# Reading a nanobody's interface with a phage protein

The target is a phage protein, possibly a single domain of it: MKLKMHTPDGSVIVESNLVTQFYPDFDSGGELTTIETVSPTGETFSVKVKHSFMQVTGALATAWSVDEKKAEGAAQ

The starting binder is a nanobody of 116 residues: QLQLVESGGGLVQAGGSLRLSCTASGSTNSMGWFRQGPGKEREFVAYILVDNGNTYYADSVKGRFTISRDNAKNTLYLQMNSLKSEDTAVYYCAALVRLRRLRMVWGKGTRVTVSS

Predicted structure:
């Protein structure tokens, strides 16, 4: 699922299926969250989003629920 | 299939200490502690990355709480010192795991009550 998230410089699209890790950004005390992703070719990217760790946790949990339902529908 | 079992909660006086434990039944990418106080939303407390050991803390607990992990026992710890009444909450262990897809798995929680 594609998520549009705010960044300090604008916005970014995060593909929930490509997320490998996320954690609070140390410099922000939790105001920013770092999201790591991997491309299909194995390249790793990270992006800092202007969302709290709890906000990102919730958004990804929702997106992963949607991704699972789409995968179930495609397999069925 | 991943299970998280918390322990170590209880009643403690303000200024006191507790250590929470959380045992995972399998491998995790990262683990952390979250809490939900009475009438409040669940909030982040502390988090640790398994691959590099990096730790992260909410501002409200920095300098008082320490997250650590025993890799041999698959056990996550939270050492809570200088406890305050506002630390009263149900504390949840959570883990980021890759099964078919990345998932956040939650424990059932352990209650911490800080009396004044």
């Amino acid at each position: 699922m594609k998520l549009k998230m705010h960044t300090p410089d604008g916005s970014v699209i995060v593909e929930s299926n490509l997320v490998t890790q996320f954690y609070p950004d140390f410099d922000s005390g939790g105001e920013l969250t770092t999201i790591e992703t991997v491309s299909p070719t194995g390249e790793t990217f990270s992006v800092k989003v202007k969302h709290s760790f709890m906000q990102v946790t919730g958004a990804l949990a929702t997106a992963w629920s949607v991704d699972e339902k789409k995968a179930e529908g495609a397999a069925q | 299939q991943l299970q998280l079992v918390e322990s170590g909660g209880g009643l403690v006086q303000a200024g006191g200490s507790l250590r929470l434990s959380c045992t995972a039944s399998g491998s995790t990418n990262s683990m952390g502690w979250f809490r939900q106080g009475p009438g409040k939303e669940r909030e982040f407390v502390a988090y640790i990355l398994v691959d590099n050991g990096n730790t992260y803390y909410a501002d409200s607990v920095k300098g008082r709480f320490t997250i650590s992990r025993d890799n041999a026992k698959n056990t996550l710890y939270l050492q809570m010192n200088s406890l305050k009444s506002e630390d009263t909450a149900v504390y949840y262990c959570a883990a980021l795991v890759r099964l078919r897809r990345l998932r956040m798995v939650w424990g059932k929680g352990t209650r911490v009550t800080v009396s004044s």

Residues are numbered sequentially along each chain, not by an antibody scheme. All structures and binding outcomes here are computational estimates, and none has been measured.

The site centers on a target strand running from T20 to P24, followed by a loop carrying F26 and D27. Target helices contribute F53, M54, T57 and W64, along with the acidic D67 and E68. The binder's first two variable loops, CDR1 and CDR2, meet the strand, its framework covers target F53 and M54, and CDR3 reaches from the strand to the acidic pair. Each variant is built on the running best, initially the starting design.

## CDR3 and the surface around target W64

The first edit, R103K, replaces a CDR3 arginine that forms a salt bridge with target E68. Predicted binding is about the same, and the edit is not kept. The lysine only grazes target W64, and binder R101 also loses its bridge to E68, which suggests that these charge pairs contribute little.

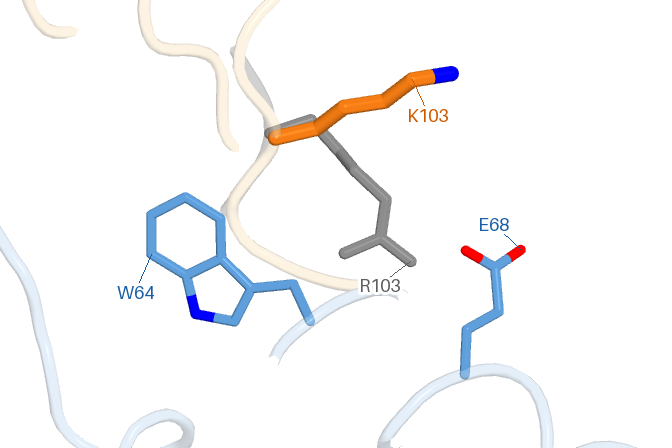
R103K is shown with the old side chain in gray, the new one in orange, and target W64 and E68 in blue. Here and below, any dashes link polar atoms that lie close in one sampled model; the text goes by what most predictions agree on, which may be fewer bonds.

Binder L96 rests against target Q21, F22 and W64, and L96H puts a histidine there. This variant scores below the running best. Its placement is too uncertain to read contacts from, but a polar ring plausibly suits this largely aromatic patch less well than leucine does.

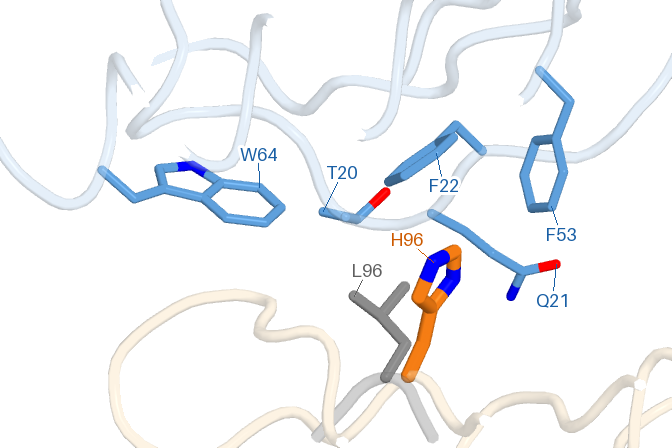
L96H is shown among target residues including Q21, F22 and W64.

## CDR1 and CDR2 at target Q21

S30V changes a CDR1 serine that hydrogen-bonds to target Q21. The edit is predicted to destabilize the complex severely, and no reliable binding geometry emerges. Valine has no hydroxyl and adds branched bulk, either of which could account for the loss.

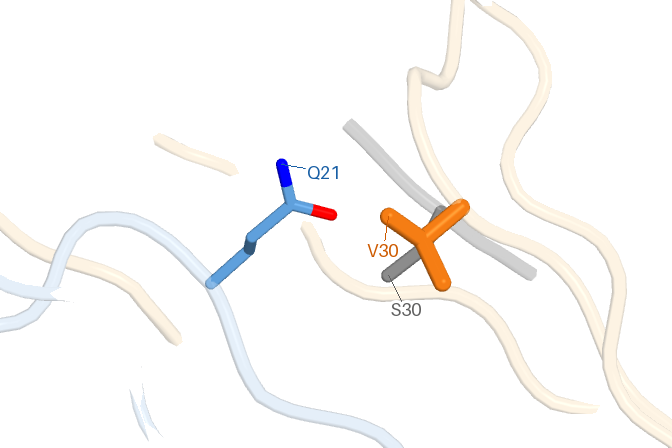
S30V is shown beside target Q21.

S30R exchanges the same serine, with its bond to target Q21, for a long, charged side chain. Predicted binding is much weaker, again without a dependable structure. Since arginine can donate hydrogen bonds, the valine and arginine results together suggest that small size matters here.

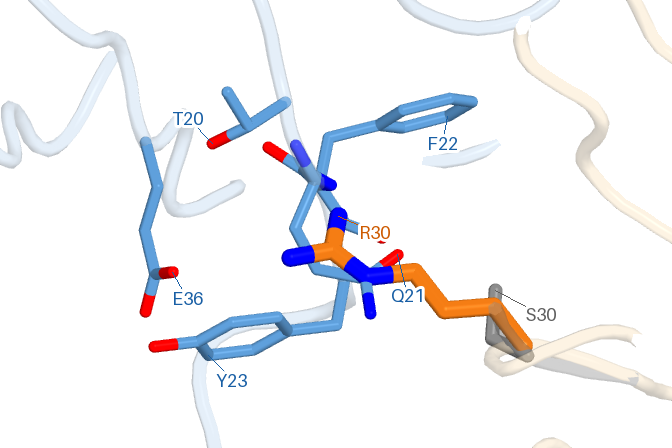
S30R is laid onto the earlier design's pose, near target T20 to Y23 and E36.

In CDR2, L49 lies against target Q21 and Y23, and L49I moves its branch point. The edit is predicted to be harmless, but is not carried forward. Isoleucine touches the same residues, so either hydrophobic shape seems to serve. Elsewhere, binder R100 loses its salt bridge to target E68.

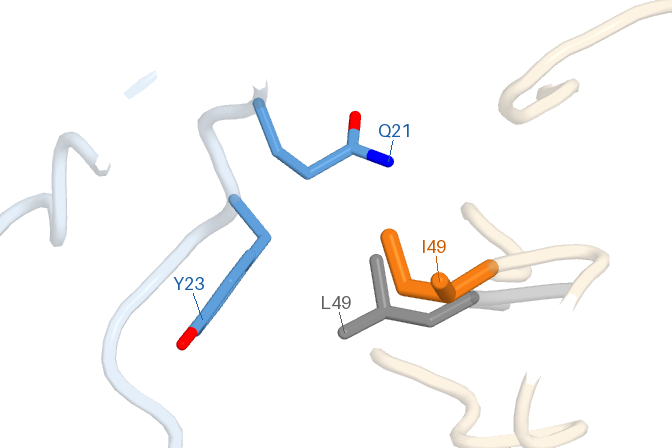
L49I is shown with target Q21 and Y23.

## CDR3 along the target's helices

R103D reverses the charge of the binder arginine paired with target E68. This is predicted to weaken binding. The new contacts cannot be assigned, but given that lysine is tolerated, repulsion between aspartate and the acidic patch is a reasonable inference.

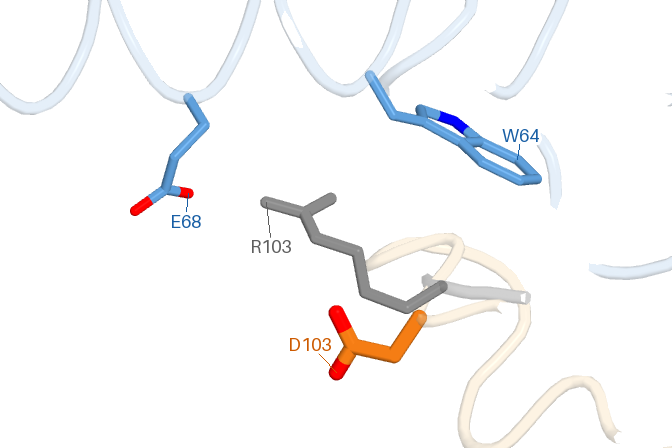
R103D is overlaid on the earlier design's pose, with target W64 and E68.

Binder R101 hydrogen-bonds to target N17, leans on D67 and forms a salt bridge with E68. The edit R101M leaves predicted binding essentially unchanged, so arginine stays. Methionine lies against target D67 and E68 without the polar bonds, while binder N29 gains a hydrogen bond to the backbone of target T20. A long side chain's packing may be enough here, or the new bond may compensate.

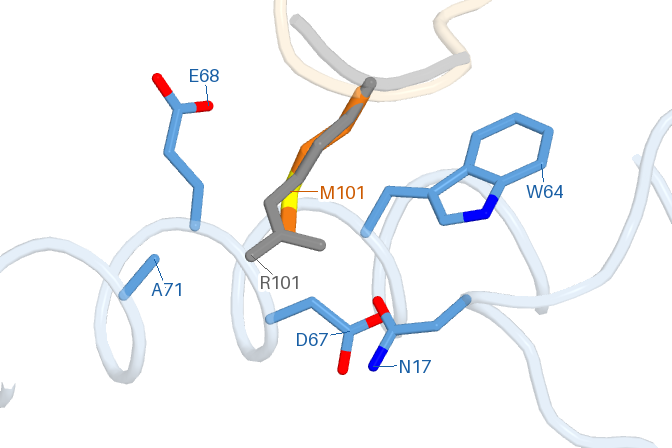
R101M is shown with target residues including N17, D67 and E68.

R103P puts proline in place of the binder arginine that bridges to target E68. The variant scores below the running best, and how it docks is uncertain. Lysine also gives up that bridge without penalty, so the likelier causes are proline's constraint on the CDR3 backbone or the loss of positive charge.

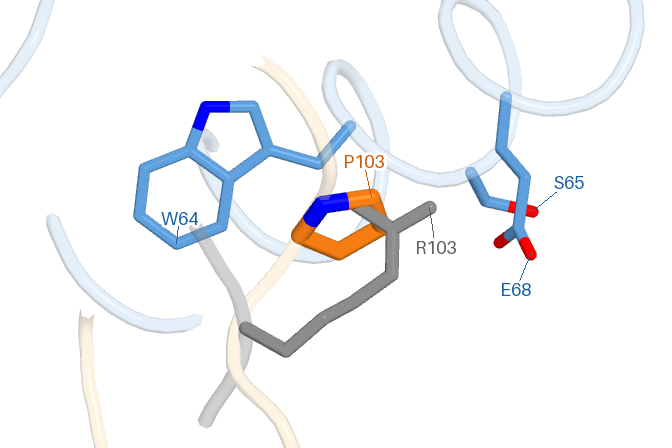
R103P is shown near target W64, S65 and E68.

M104F introduces a ring where the binder's methionine contacts target F22 and T57. It scores level with the running best and is not adopted. Phenylalanine keeps both partners, but binder R98, R100 and R101 lose their respective links to target V19, E68 and D67. The loop appears able to adjust to the ring at little net cost.

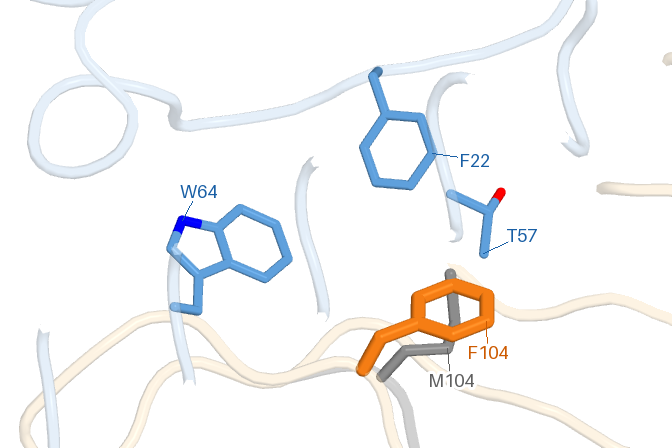
M104F is shown with target F22, T57 and W64.

## The target strand and the loop beyond it

L49N places an amide where the binder's leucine meets target Q21 and Y23. The edit is predicted to be harmful. There is no trustworthy structure to inspect, but the contrast with isoleucine suggests that this position needs a hydrophobic side chain against the tyrosine ring.

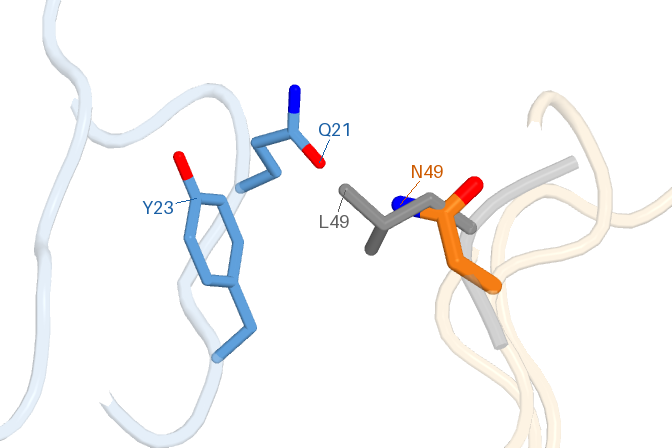
L49N is shown beside target Q21 and Y23.

N29L alters a CDR1 residue whose backbone hydrogen-bonds to target Q21. Predicted binding is stronger, and this variant becomes the running best. The leucine itself only brushes target T20 and Q21. Farther away, binder F44 gains contact with target G30 and binder Y47 with target P24, while binder R98 loses its hydrogen bond to the backbone of target V19. The local contacts do not explain the gain, which may reflect a small shift in how the nanobody sits.

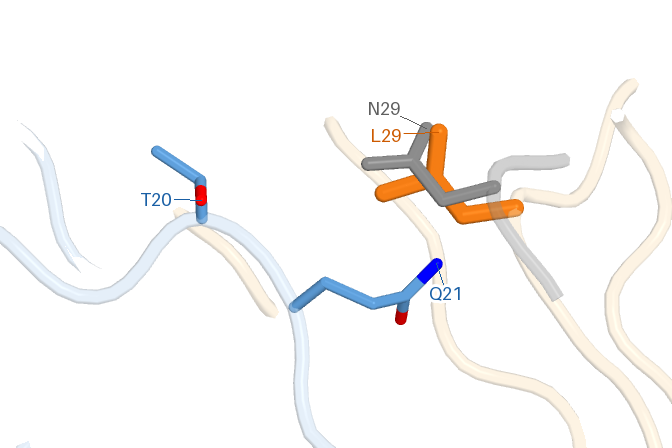
N29L is shown with target T20 and Q21.

With N29L in place, Y56F removes the hydroxyl from a binder tyrosine lying against target Y23, P24 and F26. The edit is predicted to stabilize the complex greatly and joins N29L in the running best. Phenylalanine keeps the same partners, and binder K62 gains a salt bridge to target D27. A plausible reading is that the hydroxyl is costly to bury in this mostly nonpolar patch, and that the plain ring settles in more comfortably.

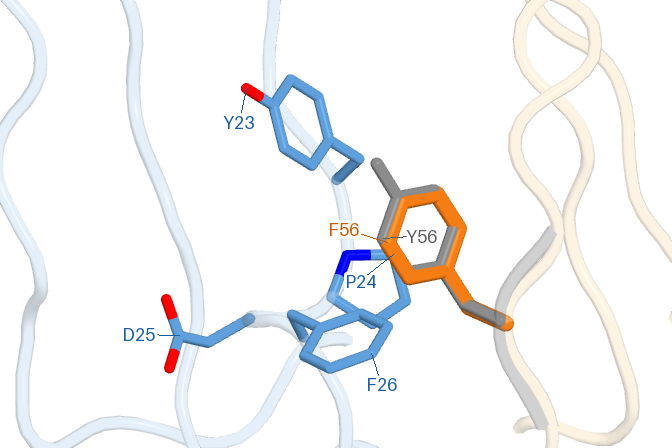
Y56F is shown against target Y23, P24, D25 and F26.

F56H swaps that phenyl ring, still facing target Y23, P24 and F26, for an imidazole. The variant scores far below the running best. Histidine retains those neighbors and adds a hydrogen bond to the backbone of target P24, but binder F44 loses target G30 and binder K62 loses target D27. An extra hydrogen bond apparently cannot repay the cost of a smaller, more polar ring.

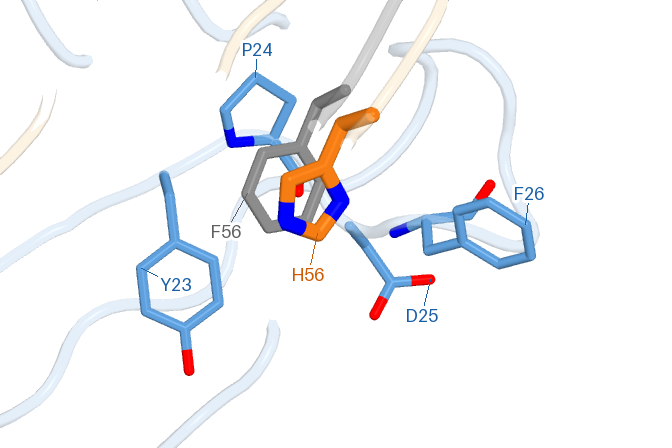
F56H is shown with target residues Y23 through F26.

S30R now appears on the background of N29L and Y56F, where the binder's serine makes only glancing contact with target Q21. It is predicted to weaken binding sharply, leaving the arrangement of the complex unresolved. Because serine has no steady hydrogen bond to lose here, crowding becomes a more persuasive explanation.

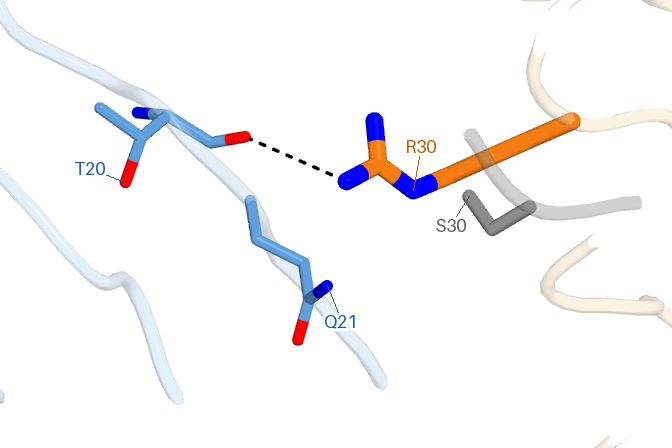
S30R is shown near target T20 and Q21.

D51S removes a charge from a CDR2 position that has no lasting contact with the target. Predicted binding hardly moves, and the running best keeps its aspartate. Serine finds no regular partner either, as fits a position outside the working interface.

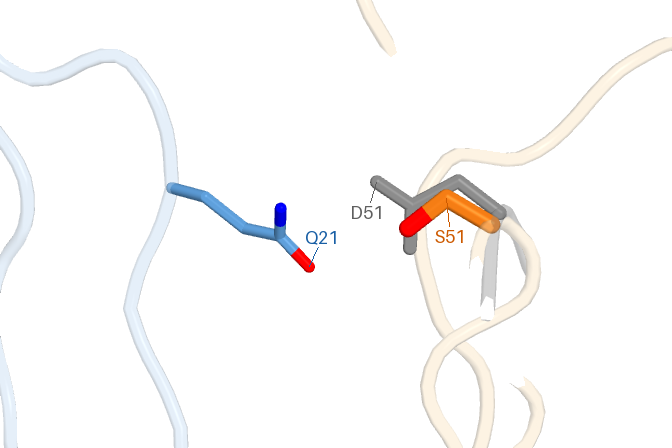
D51S is shown with target Q21.

F56I replaces the binder ring touching target Y23, P24 and F26 with a branched aliphatic group. Predicted binding is weaker. Isoleucine reaches P24 and F26 but not Y23, binder F44 loses target G29 and F53, and the bridge from binder K62 to target D27 disappears. New contacts from binder R98, M104 and W106 to target T20, F53 and M54, respectively, do not make up the difference. Hydrophobicity alone seems insufficient without the ring's breadth.

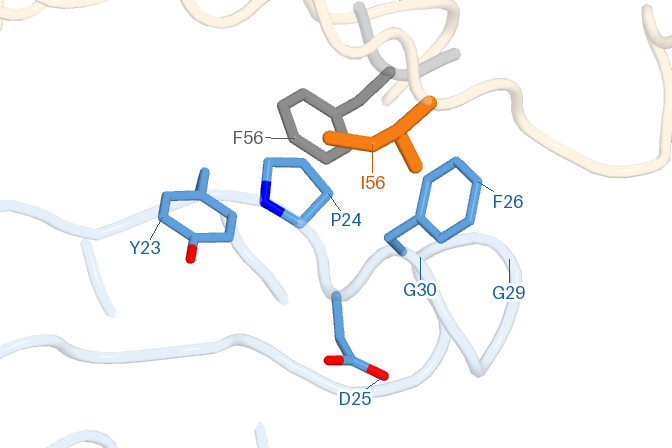
F56I is shown among target residues including Y23, P24 and F26.

## The interface as a whole

The overall best design carries N29L and Y56F, and its predicted binding is far stronger than that of the starting design: QLQLVESGGGLVQAGGSLRLSCTASGSTLSMGWFRQGPGKEREFVAYILVDNGNTFYADSVKGRFTISRDNAKNTLYLQMNSLKSEDTAVYYCAALVRLRRLRMVWGKGTRVTVSS

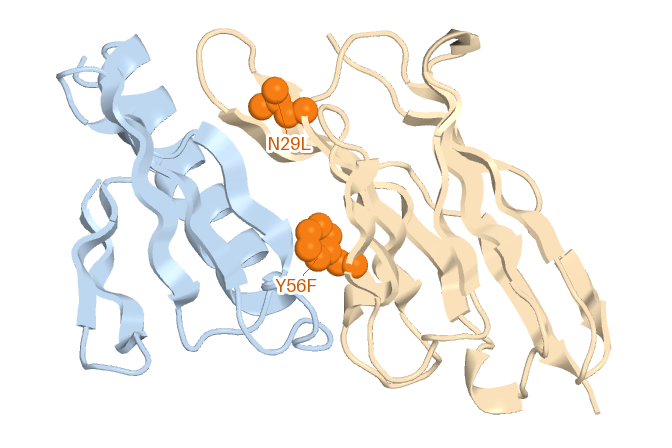
The whole final complex shows the target in pale blue, the binder in pale orange, and the side chains changed by N29L and Y56F as orange spheres.

The confidently modeled interface is mainly hydrophobic and aromatic. Binder Y47, L49 and F56 gather around target Y23, while binder F34, R42 and F44 cover the patch at target F53 and M54. In CDR3, L96, L102 and M104 spread over the surface around target F22, T57 and W64. Binder K62 pairs with target D27, although neither this bridge nor the contacts of binder F34, R42, F44 and Y47 are tested by a direct edit.

On the binder, the predictions favor a nonpolar aromatic ring at 56, leucine over asparagine at 29, an aliphatic side chain at 49 and leucine over histidine at 96. They allow methionine or phenylalanine at 104, and individual salt bridges to target E68 appear dispensable. They argue against aspartate or proline at 103, against polar replacements at 49, 56 and 96, and strongly against giving up the small serine at 30 for something bulkier.